Side-chain swaps in a minibinder against RsfS

The target was the bacterial ribosomal silencing factor RsfS.

Target sequence: MAVAAARAALEKKAEAVLILDLRETSGYADFLVIGSGSSDRQLEAIAEGVEKELVAQGRRLIGAEGQRGGRWVLLDFGDIVVHVFHQEERSYYDLEGLWADAPRVAP

Starting minibinder sequence: MKEKIRKIAEGLNKDELRESAKGGAILLVGFTRQKHLGGPVDKSEFKKTPFGPIVDEINYKDLMEAIDIILEVYKRKMKQ

All structures and binding outcomes described here were predicted by computation, and none was measured in the laboratory.

1. The first mutant combined G30T and Y74M, and computed binding fell far below that of the starting design. Binder Gly30 had only grazed target Tyr28, as binder Tyr74 had target Leu98. The mutant could not be placed reliably on the target. Threonine may have crowded a space that suited glycine, but the two swaps were not tested separately. The starting sequence remained the working design.

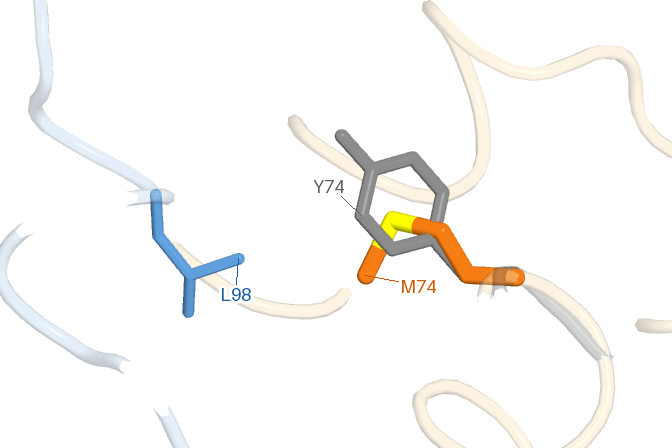
Y74M near target Leu98, with the mutant laid onto the earlier design's pose, the old side chain in gray, the new one in orange and the target residue in blue. The close-ups each come from a single predicted structure, whose polar contacts are dashed; the discussion ignores those that don't recur across predictions.

2. With D68Y, computed binding went down. Binder Asp68 had formed a salt bridge with target Arg68, rested against and hydrogen-bonded to target Tyr93, and used its backbone to hydrogen-bond to target Tyr92. The mutant's position on the target was uncertain. A bulky, neutral ring was probably a poor substitute for a small carboxylate beside arginine, and Asp68 was retained.

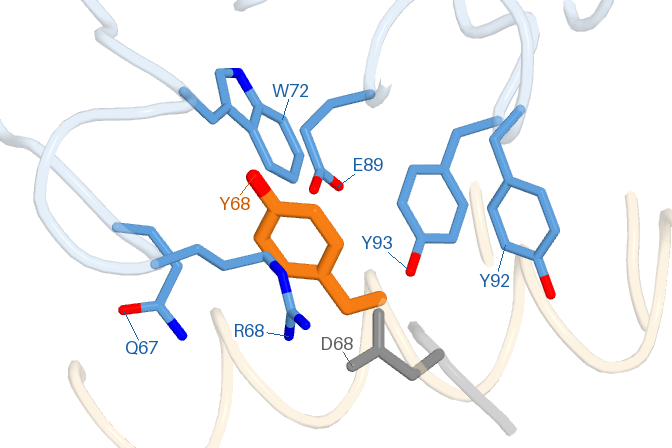
D68Y among target Gln67, Arg68, Trp72, Glu89, Tyr92 and Tyr93.

3. The swap A25V raised computed binding. Binder Ala25 had lain against target Trp99, and valine kept that contact while also reaching target Leu95. Its two extra methyl groups probably filled this hydrophobic patch more completely. Elsewhere, binder Arg33 gained a hydrogen bond to the backbone of target Tyr28, and binder Leu71 met target Leu98. This mutant became the working design.

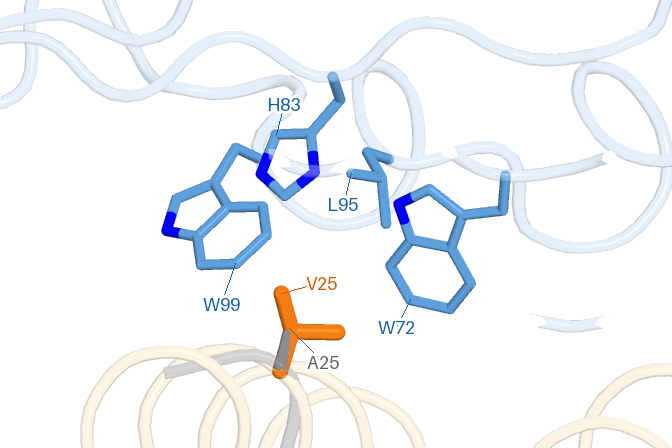
A25V with target Trp72, His83, Leu95 and Trp99.

4. T32I, two turns along the same helix, sent computed binding up. Binder Thr32 had touched target Glu65 and Leu74. Isoleucine kept both and added target Gly63, while binder Val29 also reached Leu74. Both side chains are beta-branched, so the gain plausibly came from presenting a larger, wholly nonpolar group to the target's leucine. The swap was carried forward.

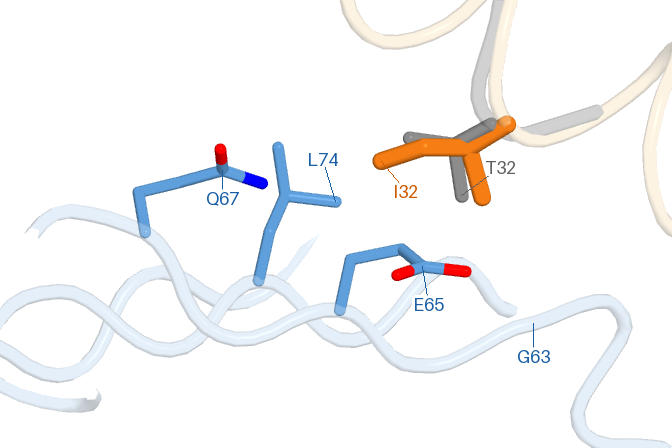
T32I beside target Gly63, Glu65, Gln67 and Leu74.

5. After R33S, computed binding dropped sharply. Binder Arg33 had lain against target Asp76, formed a salt bridge with it, and hydrogen-bonded to the backbones of target Tyr28 and Gly78. No dependable arrangement of the complex emerged with serine, which presumably lacked the reach and charge to serve these partners. The working design kept arginine.

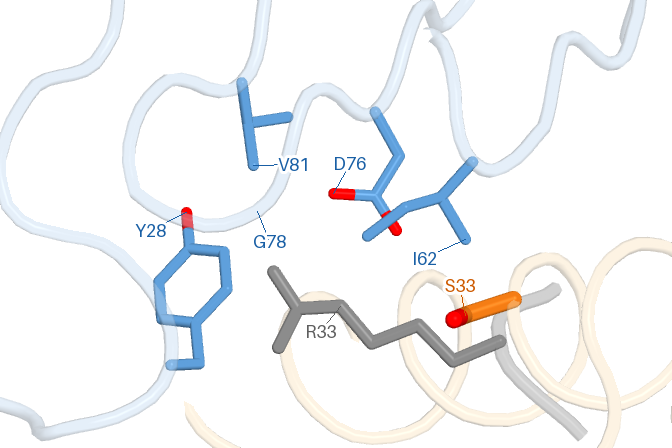
R33S laid onto the earlier design's pose, with target Tyr28, Ile62, Asp76, Gly78 and Val81.

6. E65D left computed binding essentially unchanged. Neither glutamate nor aspartate at binder position 65 made a lasting contact with the target, so shortening the side chain while keeping its charge apparently mattered little. The swap was not adopted.

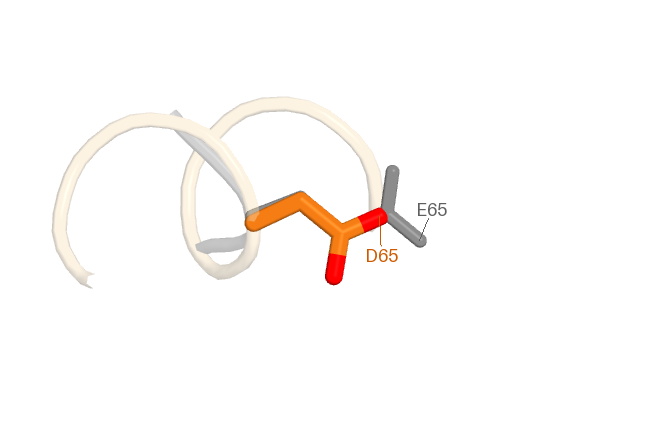
E65D on the binder, with no target residue close enough to be drawn.

7. I26Y and D68N together brought computed binding down steeply. Binder Ile26 had nestled against target Tyr28 and Trp99, while binder Asp68 had paired with target Arg68 and hydrogen-bonded to target Tyr92 and Tyr93. The mutant's placement was too uncertain to assign new contacts. Tyrosine may have been too large beside the two aromatic residues, and asparagine lacks the charge for a salt bridge. Either swap could have been responsible, and neither was kept.

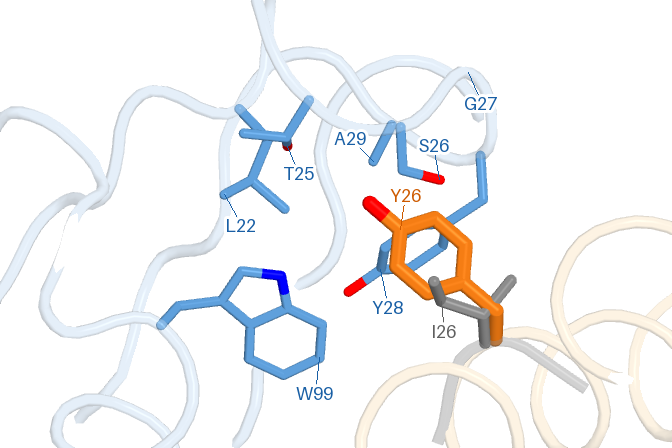
I26Y laid onto the earlier design's pose, with target residues including Ser26, Gly27, Tyr28 and Trp99.

8. Pairing L28F with I32Q caused a large fall in computed binding. Binder Leu28 had rested on target Gln67 and Trp72, and binder Ile32 on target Gly63, Glu65 and Leu74. The mutant had no well-defined position on this surface. A rigid ring at position 28 might have crowded it, or a polar amide at 32 might have suited the target's leucine poorly. The working design stayed as it was.

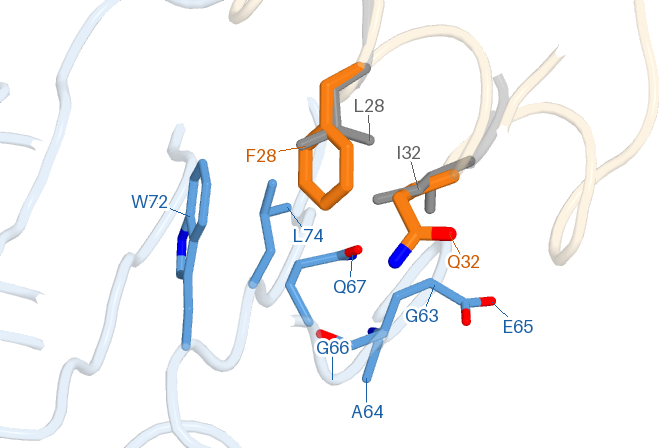
L28F and I32Q laid onto the earlier design's pose, with target residues including Gly63, Glu65, Gln67, Trp72 and Leu74.

9. In the mutant carrying I32A and K75N, computed binding went down. Binder Ala32 still touched target Leu74 but no longer reached Gly63 or Glu65. Binder Lys75 had leaned on target Tyr92 and hydrogen-bonded to its backbone, whereas asparagine found no regular partner. Binder Arg33 also lost its hydrogen bonds to the target backbone. New contacts, including a hydrogen bond from binder His36 to the backbone of target Leu61, apparently did not compensate, and both swaps were discarded.

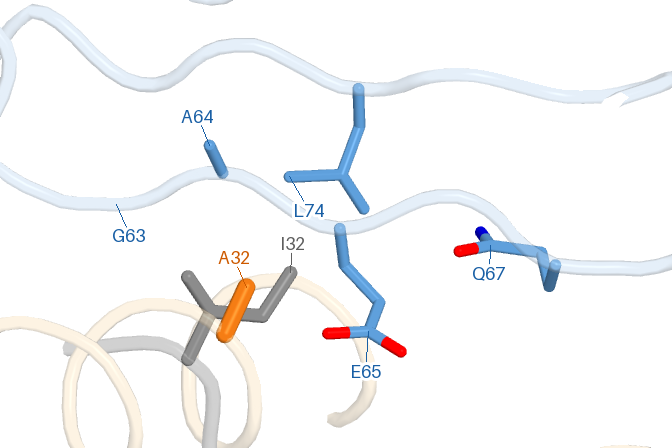
I32A with target Gly63, Ala64, Glu65, Gln67 and Leu74.

10. With L63V and E72M, computed binding rose. Binder position 63 had no persistent target contact before or after. Binder Glu72 had only brushed target Tyr92, whereas Met72 hydrogen-bonded to it through the binder backbone. Binder Met64 gained contact with target Tyr93, although binder Val29, Ile32 and Leu71 lost target Leu74, Gly63 and Leu98, respectively. The helix bearing the swaps may have settled more favorably against the tyrosines, but neither swap could be credited alone. Both entered the working design.

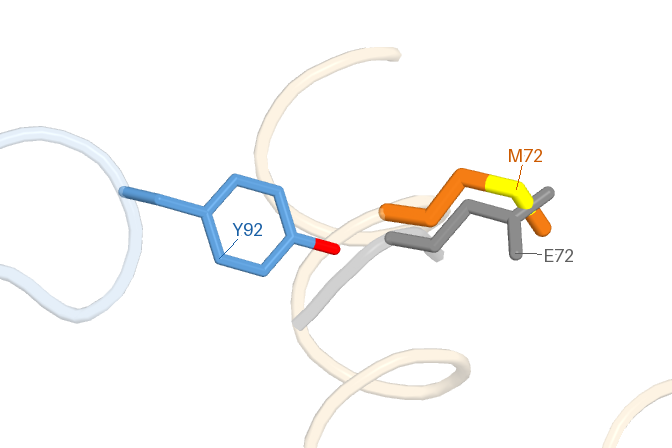
E72M beside target Tyr92.

11. The combination of I32T and K75Y lowered computed binding. Threonine at binder position 32 kept contact with target Glu65 but lost Leu74. Binder Tyr75 preserved the lysine's contact and hydrogen bond with target Tyr92, but not its bond to the backbone of target Ser91. The result agreed with the preference for isoleucine in mutant 4, although K75Y may also have contributed. Neither swap was retained.

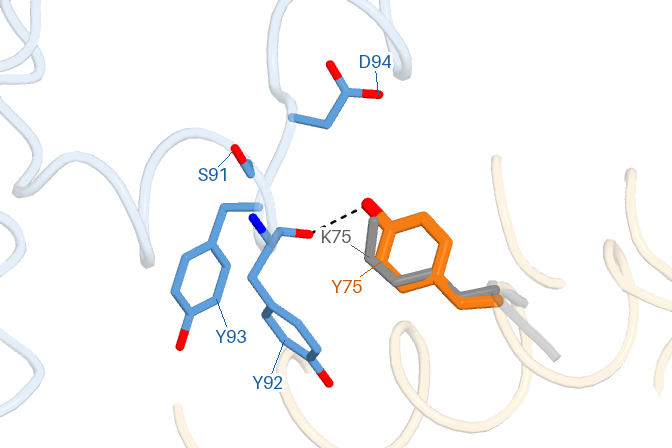
K75Y with target Ser91, Tyr92, Tyr93 and Asp94.

12. D68P drove computed binding far down. Binder Pro68 kept the backbone hydrogen bond to target Tyr92 and lay against that residue, but the salt bridge to target Arg68 and the contacts with target Tyr93 disappeared. Proline also lacks the amide hydrogen used within a helix and may have distorted this one. Like tyrosine and asparagine before it, it removed a negative charge that seemed important here. Aspartate stayed.

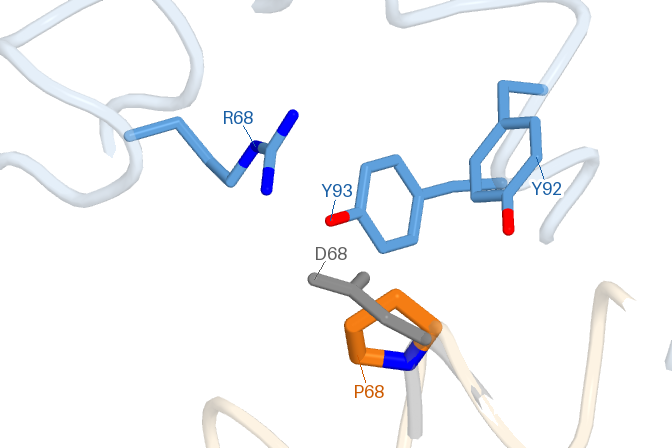
D68P with target Arg68, Tyr92 and Tyr93.

13. When R18A was combined with L37Y, computed binding declined. Binder Arg18 had lain along target Leu98 and hydrogen-bonded to its backbone, while alanine scarcely reached it. Binder Tyr37 touched target Ile62 as leucine had, but neighboring binder His36 lost its own contact there. Removing the arginine was a plausible cause, though not an isolated one. The pair was set aside.

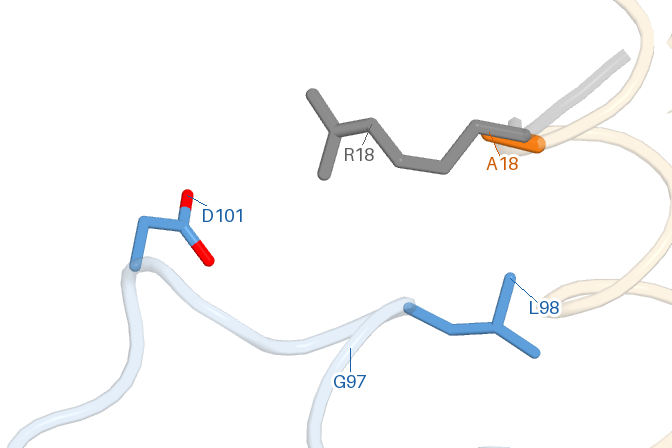
R18A near target Gly97, Leu98 and Asp101.

14. R18Y with K35A reduced computed binding greatly. Binder Tyr18 maintained the arginine's contacts with target Leu98 and added a hydrogen bond to the backbone of target Gly97. Binder Lys35 had formed a salt bridge with target Glu65, whereas alanine made no stable contact. The lost ion pair offered the most visible explanation, but both swaps removed a positive charge and either could have mattered. The working design was unchanged.

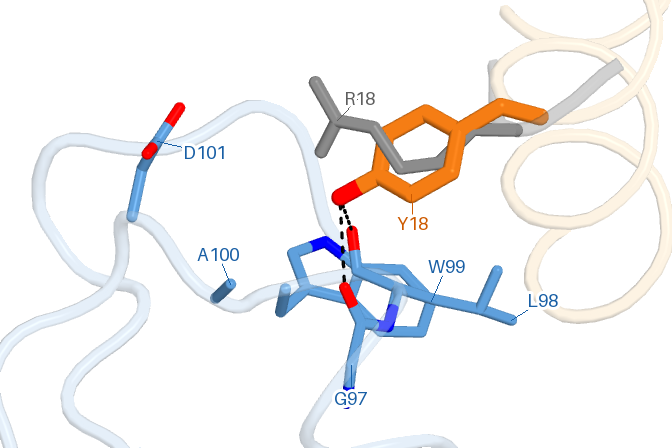
R18Y with target Gly97, Leu98, Trp99, Ala100 and Asp101.

15. K22F produced a steep drop in computed binding. Phenylalanine at binder position 22 touched target Leu98 and Trp99, just as lysine had, so the contacts did not explain the result. The lysine's flexibility or charge may have been useful even beside these hydrophobic residues, and it was kept.

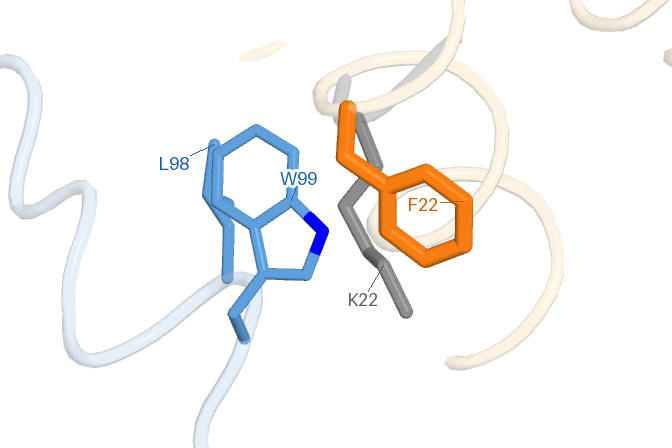
K22F beside target Leu98 and Trp99.

16. Following N13S, computed binding held about level. This binder position lay in a loop, and neither asparagine nor serine engaged the target consistently. The working design retained asparagine.

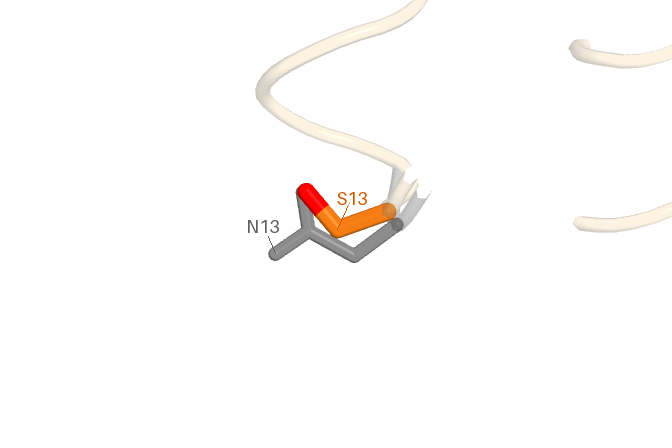
N13S on the binder, with no target residue near enough to be shown.

17. The charge reversal K61E made no appreciable difference to computed binding. Neither side chain at binder position 61 had a steady partner on the target. Binder Met64 gained a backbone hydrogen bond to target Arg68 without evident benefit, and the swap was not carried forward.

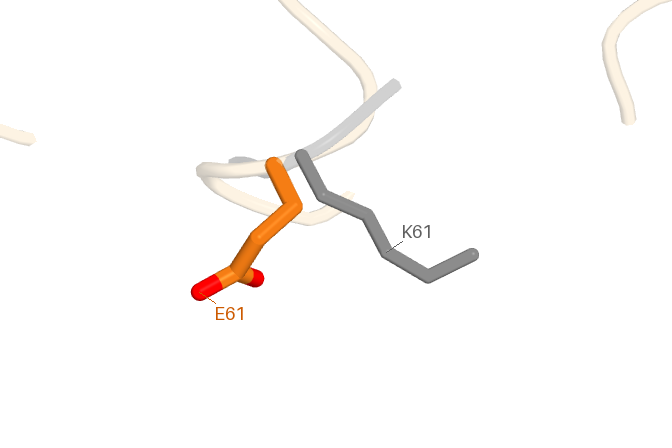
K61E on the binder, with no target residue within drawing distance.

18. With R33Q, computed binding fell a long way. Binder Arg33 had still held target Asp76 and the backbones of target Tyr28 and Gly78, and the mutant could not be positioned with confidence. Glutamine is longer than serine and can donate hydrogen bonds, yet it too was a poor replacement. This suggested that the site depended on arginine's charge or the reach of its guanidinium group, and the swap was rejected.

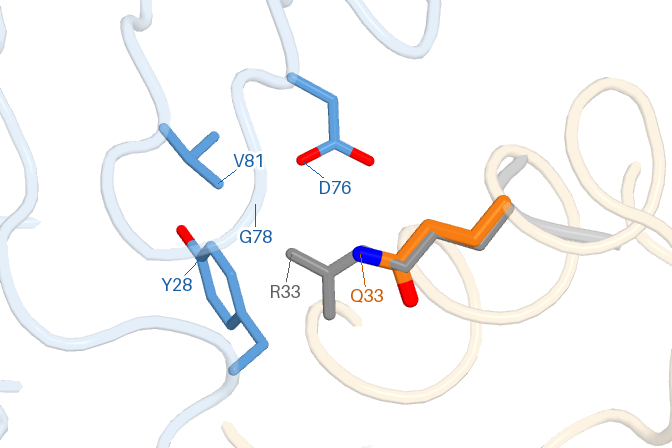
R33Q laid onto the earlier design's pose, with target Tyr28, Asp76, Gly78 and Val81.

The best design overall was mutant 10, which carried A25V, T32I, L63V and E72M. Its computed binding was far above that of the starting design, and its interface was predicted with confidence.

Final sequence: MKEKIRKIAEGLNKDELRESAKGGVILLVGFIRQKHLGGPVDKSEFKKTPFGPIVDEINYKDVMEAIDIILMVYKRKMKQ

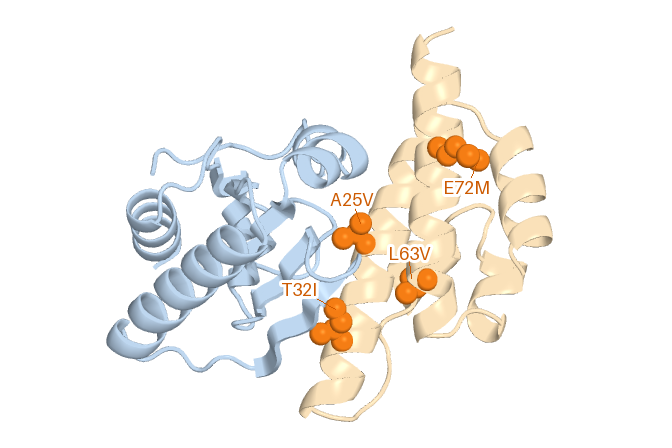
The whole final complex, with the target in pale blue, the binder in pale orange and the side chains that differ from the start as orange spheres.

The predictions favored a binder that met RsfS mainly through two helices. On one, they favored medium-sized aliphatic side chains: valine over alanine at position 25, finally against target Tyr28 and Trp99, and isoleucine over threonine at 32, against target Glu65 and Leu74. Binder Ile26, Leu28 and Val29 completed this nonpolar face. Around it, the predictions favored long, positive side chains, most clearly Arg33 at target Asp76 and Lys22 beside target Leu98 and Trp99. Support for binder Arg18 at target Leu98 and binder Lys35 at target Glu65 came only from paired swaps.

On the other helix, the predictions favored the small, negative Asp68 opposite target Arg68, with binder Met64, Ile67, Leu71 and Lys75 covering target Tyr92 and Tyr93. Binder Val63 and Met72 were favored as a pair. The changes to avoid were neutral replacements for binder Arg33 or Asp68, and phenylalanine at 22. With less certainty, because the swaps came in pairs, the predictions also disfavored aromatic rings at 26 and 28, threonine in place of Gly30, and alanine or glutamine at 32. Swaps at binder positions 13, 61 and 65, which had no lasting target contact, left computed binding about the same.